# Shaping a minibinder against a thioredoxin domain-containing protein

The starting design, a 91-residue minibinder, rests its third helix and three strands against a thioredoxin domain-containing protein. All structures and binding outcomes described here are computational predictions, not measurements.

Target sequence: MSLIQVGAVAPNFSVKDNNDKPLSLSDFKGKKVLLSWHPIAWTPVCTDQMRALENNWDKFESMNTVALGFSVDPTPCKKVWAVALGLKNLRIPSDFWPHGKVARDYGIFMEEEGMSQRVNIIIDEKGIVQWVKVYPLSELPDINEVIQVLSTM

Starting design: GDDIERFALNDPEDILDFAEYAMENNGSFSLSRALSYAMYQAEKQKINVTVEVDDSDKDGFELTFKFEDPDTGEEYEKTIDVDLSKDDKFQ

Co-folded model of the target and the binder:
Amino acid sequence: MSLIQVGAVAPNFSVKDNNDKPLSLSDFKGKKVLLSWHPIAWTPVCTDQMRALENNWDKFESMNTVALGFSVDPTPCKKVWAVALGLKNLRIPSDFWPHGKVARDYGIFMEEEGMSQRVNIIIDEKGIVQWVKVYPLSELPDINEVIQVLSTM
Amino acid sequence: GDDIERFALNDPEDILDFAEYAMENNGSFSLSRALSYAMYQAEKQKINVTVEVDDSDKDGFELTFKFEDPDTGEEYEKTIDVDLSKDDKFQ
Repeated sequence: MSLIQVGAVAPNFSVKDNNDKPLSLSDFKGKKVLLSWHPIAWTPVCTDQMRALENNWDKFESMNTVALGFSVDPTPCKKVWAVALGLKNLRIPSDFWPHGKVARDYGIFMEEEGMSQRVNIIIDEKGIVQWVKVYPLSELPDINEVIQVLSTM
Repeated sequence: GDDIERFALNDPEDILDFAEYAMENNGSFSLSRALSYAMYQAEKQKINVTVEVDDSDKDGFELTFKFEDPDTGEEYEKTIDVDLSKDDKFQ
């Protein structure tokens, strides 16, 4: 699967979040969506990545944007991790079953590792991909870069 | 049978002990799976589980799992430490 391109219609997904609540991309039509992917929960960079999203929730909301923290971790892991992180607003949905299906649809699944790459994807209010950035696994994405992109949309 | 019974992975407390061990020795991938199994077993057995963070910093978490069996009223808890300072291939 090749990396999703700017201008593509974002593939829909239907997954569960950390509270076992259903979550589909189509629920957010009329809003910008930030899909923020990390390989696996309970690692230092992934932890800081999710904290950055939570800490900027008000800013995303002011820009008509919903942020979602995706990984292939099962929903029960996401539930515990959300408590550990102190999440109040950020939803961290599971791409565990079918394993990595959403990551594959976006072309960001690492087949040999069984996890997603670290990627930020911005989808506009009409469901069109507008920005994609793949990060080295050891790099914490700069949240201000993402905010700057959103401010120009 | 007592060895098998004691380590049959249907007791959430024993699974959490394993999860803590797995993180210390095998990293975050094993922790993700072990925690998921513990919560699944509690749900399957209809045990109410509340998770609280007792301590959180850049190096880790201290988590307390509080279990309540609604049929018997039995309550118990388990605290585990998760150390994030261990390098992981996936960061």

The binder's Ser28, Leu31 and Leu35 gather around target Trp42, while Ser32 hydrogen-bonds to target Asp73. Strand residues, including Val51, Phe61 and Phe65, cover the target helix bearing Val80 and Ala84, and the tail reaches target Val45. Each round substitutes binder residues in the baseline, the best design so far.

## 1. What do R33G, F61I and F90Y do?

The modelled interaction gets much weaker. On the second strand, Phe61 packs against target Trp42 and Ala84, whereas the smaller isoleucine only grazes the surface. In the tail, Tyr90 gains a hydrogen bond to target Glu113 but loses the backbone bond to target Arg118. Gly33 gives up faint contacts and may destabilize its helix.

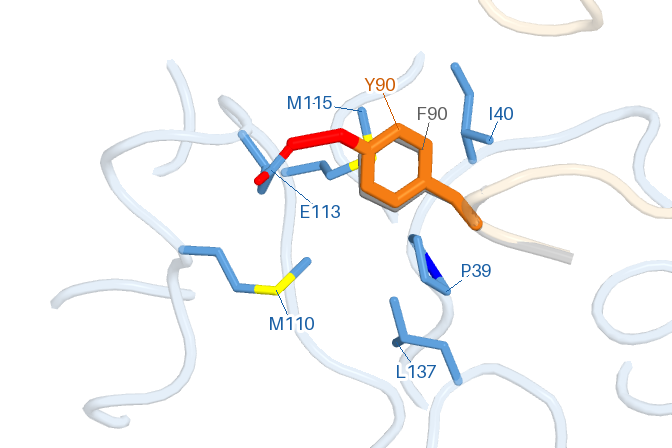
F90Y near target Glu113 and Met115, with the old side chain gray, the new one orange and target residues blue. These views use one predicted model apiece and draw its polar contacts as dashes; some don't hold up in repeat predictions, and the text doesn't count them.

## 2. How do E52I and L84R fare?

They are predicted to impair binding severely. Position 52 hardly participates, but the loop residue Leu84 lies against target Trp42, Thr43 and Thr47. Arginine instead forms a salt bridge with target Asp48. The pose shifts and the binder's Ser28 and Leu31 leave target Trp42, a loss the new charge pair apparently cannot offset.

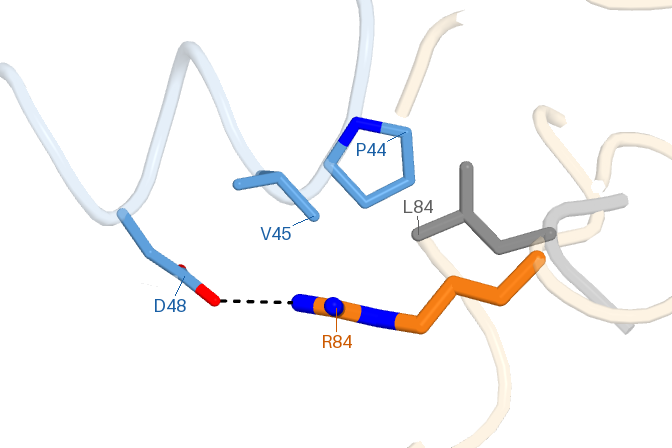
L84R near target Pro44 and Asp48, with the old binder laid onto the new pose.

## 3. What about A34G, S56A and F61I?

The combination is computed to be unfavorable. Ala56 lacks the hydroxyl that bonded to target Arg51. Ile61 keeps phenylalanine's partners this time, although the binder's Leu84 loses target Trp42 and Thr47. Position 34 has no lasting contact, so glycine there might act through helix stability.

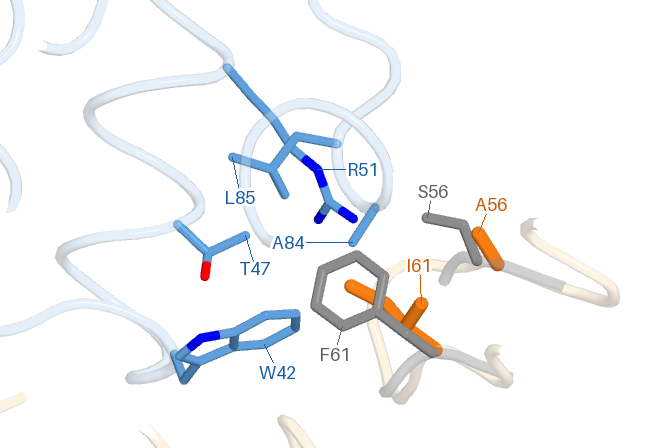
F61I and S56A with target Trp42, Arg51 and Ala84.

## 4. What comes of S32N, M39L and V51L?

Predicted binding falls sharply. All three keep their target partners: Asn32 bonds to Asp73, Leu39 touches Pro76 and Val80, and Leu51 touches Val80 and Val83. Those contacts do not explain the drop, but hydrogen bonds from the binder's Ser28 and Ser56 disappear, suggesting a disturbed fit.

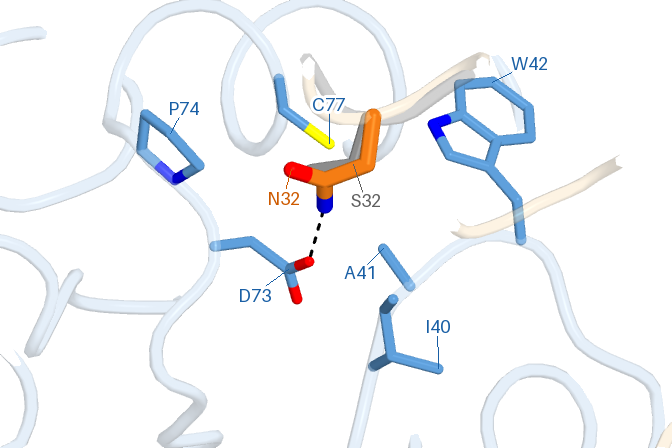
S32N beside target Asp73 and Cys77.

## 5. What happens with S32R, V53R and D59Y?

The modelled interaction gets stronger, and this becomes the baseline. Arg32 replaces serine's hydrogen bond to target Asp73 with a salt bridge, laying its long chain along target Ile40, Ala41 and Trp42. On the first strand, Arg53 adds a bond to the backbone of target Ala84. Tyr59, replacing a loop aspartate with no lasting contact, packs on target Pro44 and hydrogen-bonds to target Asp48. Any of them could contribute.

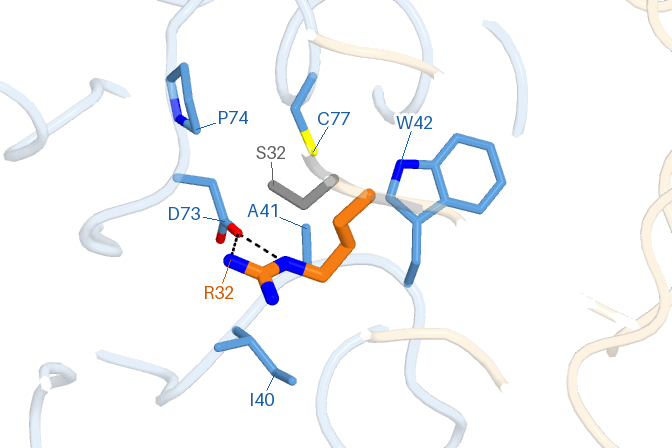
S32R among target Ile40, Ala41, Trp42 and Asp73.

## 6. Where do F61Y, L84Y and Q91D lead?

They are computed to be highly unfavorable, and no reliable pose emerges. In the baseline, Phe61 covers target Ala84 and Leu85, Leu84 meets target Trp42 and Pro44, and Gln91 skims target Val45. Added hydroxyls and bulk might crowd these nonpolar patches, but that is conjecture.

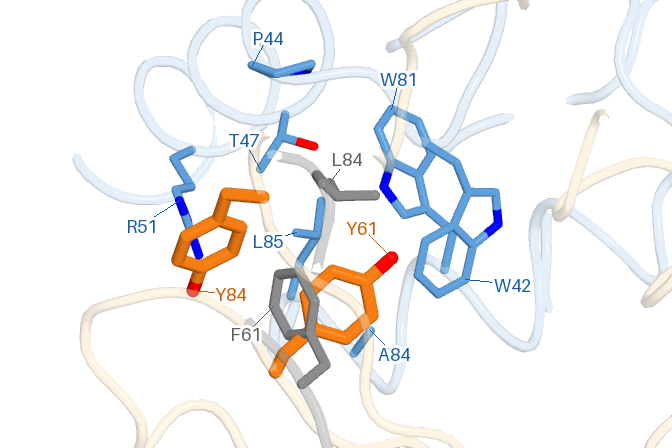
F61Y and L84Y near target Trp42, Ala84 and Leu85, with the variant laid onto the earlier pose.

## 7. How does the design respond to F61I, D87Y and F90Y?

Its modelled interaction gets far weaker. Ile61 retains target Ala84 but loses Leu85, and Tyr90 abandons phenylalanine's contacts with target Ile40 and Thr43. Tyr87, like the loop aspartate before it, only brushes the target. The binder's Arg53 also sits near target Arg51, where like charges may repel.

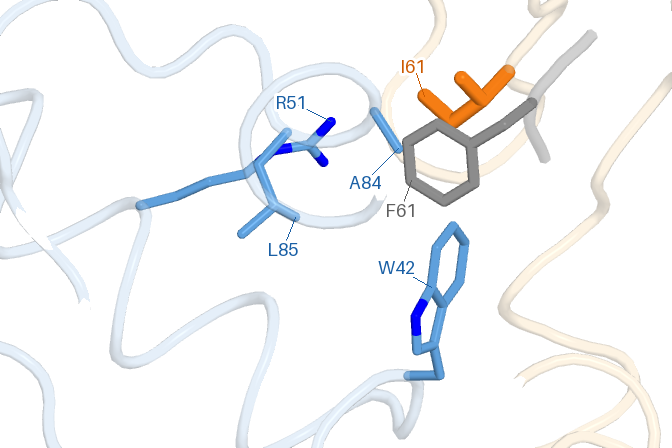
F61I facing target Ala84 and Leu85.

## 8. What is the effect of S36T and Q91H?

The pair is predicted to improve binding and joins the baseline. On the third helix, threonine's extra methyl group plausibly turns serine's glancing contact into packing against target Pro74 and Pro76. Where the terminal glutamine only skimmed target Val45, His91 packs on Val45 and Ser138, and its backbone bonds to target Thr43. Their separate contributions are unknown.

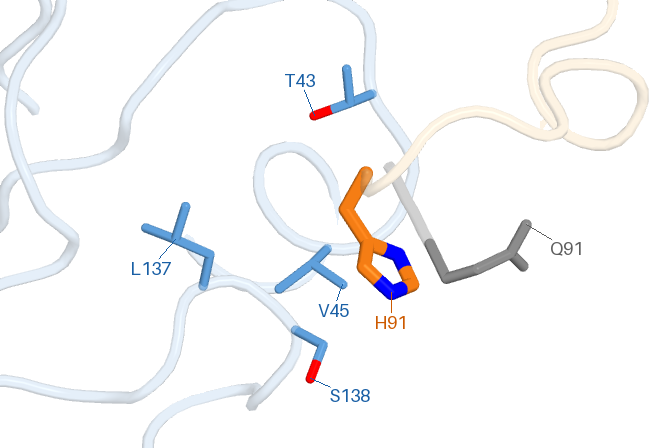
Q91H beside target Thr43, Val45 and Ser138.

## 9. What follows from S28I and F90Y?

The modelled interaction weakens. Ile28 touches target Trp42 and Thr43 but cannot reproduce serine's hydrogen bond to the Trp42 backbone, and the binder's Leu31 loses that tryptophan. Neither ring at position 90 makes a lasting contact, so the helix substitution is the likelier cause.

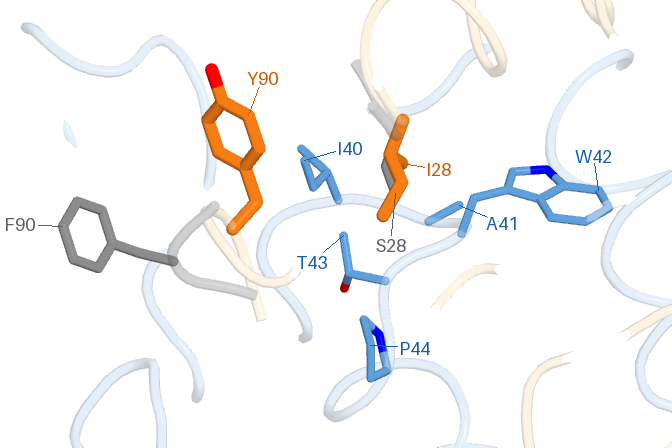
S28I and F90Y with target Trp42 and Thr43.

## 10. What do F61V and F65W bring?

These second-strand substitutions are computed to be strongly unfavorable. Val61 reaches target Ala84 but no longer Leu85, while Trp65 loses phenylalanine's contact with target Val80. The pose shifts, taking the binder's Ser28 and Leu31 off target Trp42. One side chain may be too short and the other too bulky.

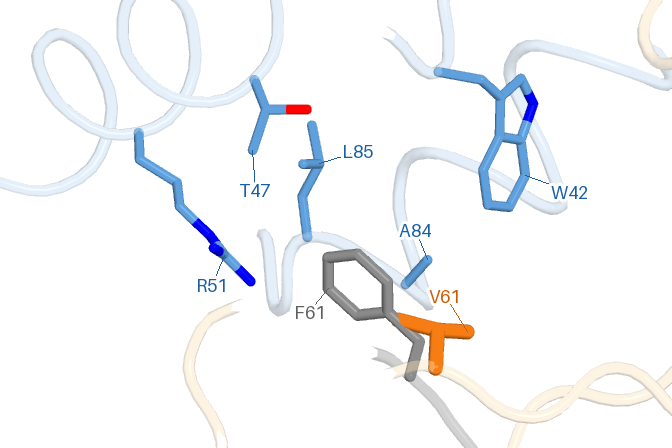
F61V near target Ala84 and Leu85.

## 11. And L31Y, F65K and L84Q?

Predicted binding suffers greatly, with no dependable pose to inspect. Leu31 and Leu84 flank target Trp42 in the baseline, and Phe65 meets target Val80. Each replacement brings a polar or charged group to a hydrophobic contact, which probably suits it poorly.

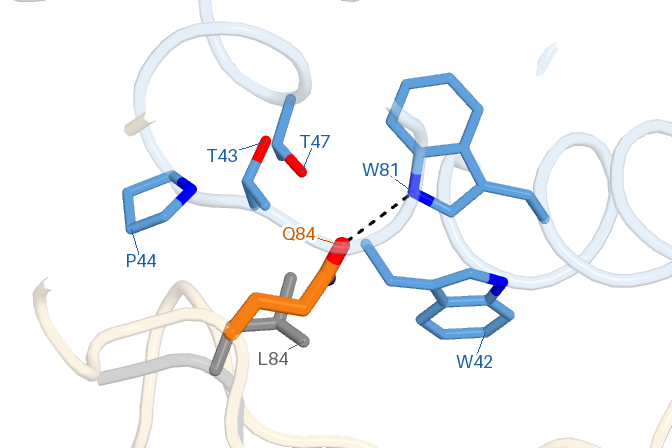
L84Q near target Trp42 and Thr43.

## 12. How do R32S and L84I compare with the baseline?

The modelled interaction is about the same, so the baseline stays. Ser32 gives up arginine's salt bridge and broad packing but still hydrogen-bonds to target Asp73. Ile84 keeps target Trp42 and adds Thr43 and Thr47. Either the effects cancel or neither matters much.

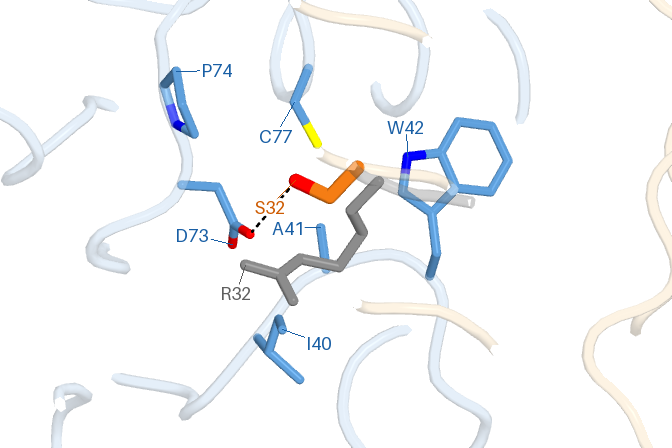
R32S beside target Trp42, Asp73 and Cys77.

## 13. What results from L31H, G60L and D87Y?

The set is predicted to impair binding badly. The more polar His31 loses leucine's hold on target Trp42, and the binder's Ser28 lets go too. Leu60, like glycine, finds no steady partner, and contact at position 87 remains faint. Poorer enclosure of the tryptophan is a plausible cause.

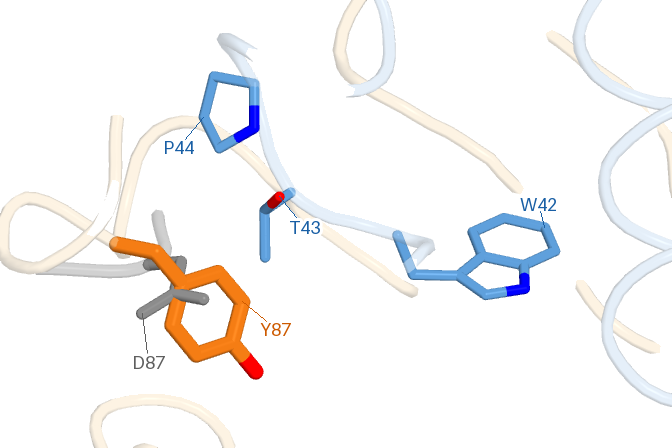
D87Y near target Trp42 and Pro44.

## 14. How do F61I, D88A and F90Y turn out?

The modelled interaction becomes much weaker. Ile61 again misses target Leu85, and the binder's Thr36 leaves target Pro74 and Pro76. Tyr90 picks up target Thr43, while position 88 stays clear of the target. The phenyl ring at 61 may help seat the wider interface.

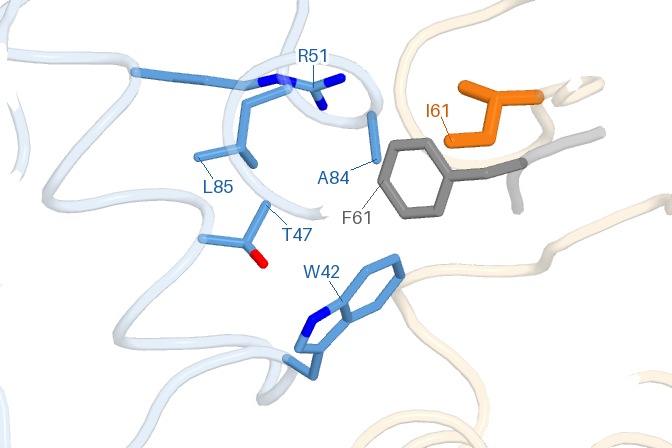
F61I with target Arg51, Ala84 and Leu85.

## 15. What happens with R53F and F65L?

They are computed to be very unfavorable, and the binder cannot be placed with confidence. A phenylalanine side chain cannot supply Arg53's hydrogen bond to the backbone of target Ala84, and Leu65 may fill the space beside target Val80 less well than a ring. Both explanations are tentative.

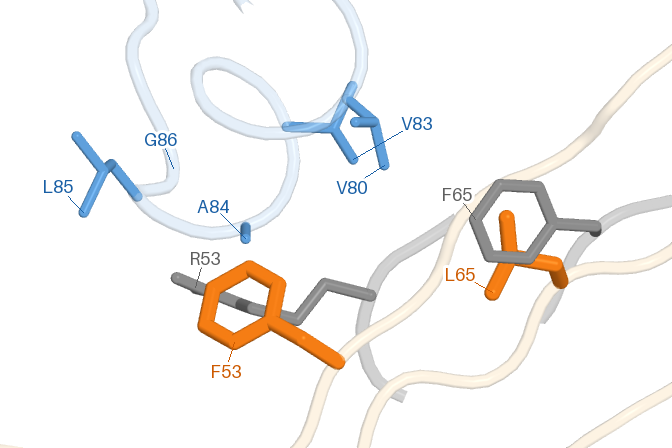
R53F and F65L near target Val80, Val83 and Ala84.

## 16. What do S28P, F29M and Y59E change?

Together they are predicted to impair binding. Pro28 loses serine's hydrogen bond and only grazes target Trp42. Glu59 trades tyrosine's contacts with target Pro44 and Asp48 for a salt bridge to target Arg51. That bridge and Met29's added packing on target Ile40 and Thr43 seem insufficient compensation.

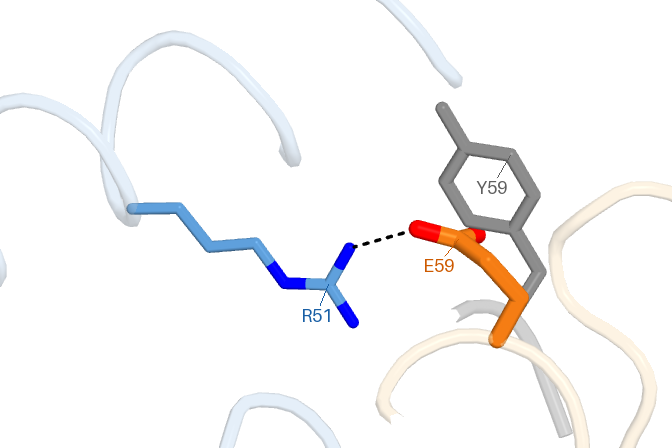
Y59E beside target Arg51, with the old binder laid onto the new pose.

## 17. What about R32Q, E52L and F65I?

Computed binding drops steeply. Gln32 loses the salt bridge but hydrogen-bonds to target Asp73 and the Ala41 backbone, and position 52 stays marginal. Ile65 loses target Val80, while the binder's Met39 leaves target Pro76. Since serine is tolerated at 32 in round 12, suspicion falls more on position 65.

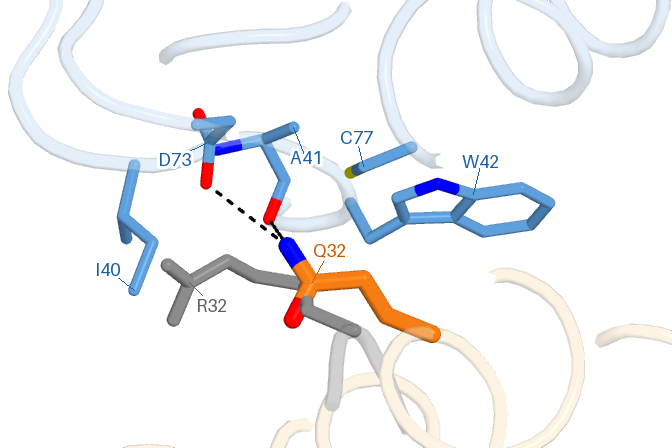
R32Q among target Ala41, Trp42 and Asp73.

## 18. How do F29V and R53Q fare?

Predicted binding is essentially unchanged, and the baseline is retained. Val29 gives up only a faint contact with target Ile40. Gln53 loses arginine's bond to the target Ala84 backbone but packs on Val83 and Ala84, suggesting that this bond is dispensable.

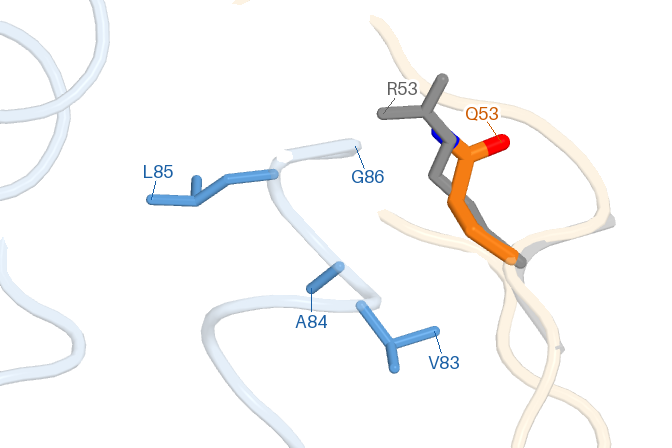
R53Q beside target Val83 and Ala84.

## What does this target want from a binder?

The best design, from round 8, carries S32R, S36T, V53R, D59Y and Q91H. It has a confidently modelled interface and is predicted to bind far better than the start.

Final design: GDDIERFALNDPEDILDFAEYAMENNGSFSLRRALTYAMYQAEKQKINVTVERDDSDKYGFELTFKFEDPDTGEEYEKTIDVDLSKDDKFH

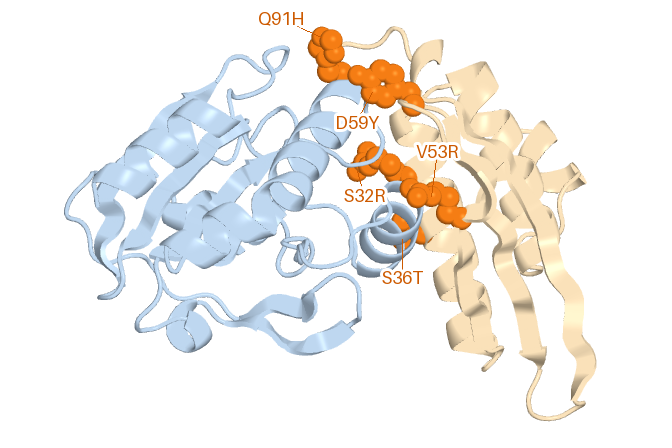
The final complex, target pale blue and binder pale orange, with side chains that differ from the start as orange spheres.

The predictions favor enclosing target Trp42 with aliphatic side chains, the binder's Leu31, Leu35, Val82 and leucine or isoleucine at 84, while Ser28 bonds to its backbone. Along the target helix from Val80 to Leu85, they favor hydrophobic cover from Met39, Val51, Leu63 and the phenylalanines at 61 and 65.

Around this core, the favored designs offer target Asp73 a hydrogen-bond donor, arginine or serine at 32. They place Thr36 against target Pro74 and Pro76, Tyr59 against target Pro44 and Asp48, and His91 against target Val45 and Ser138. Position 53 accommodates arginine or glutamine.

The predictions argue against replacing Ser28, Phe61 or Phe65, putting polar groups at 31 or 84, and trading packing for a salt bridge. Because every round combines substitutions, these preferences for individual positions remain inferences.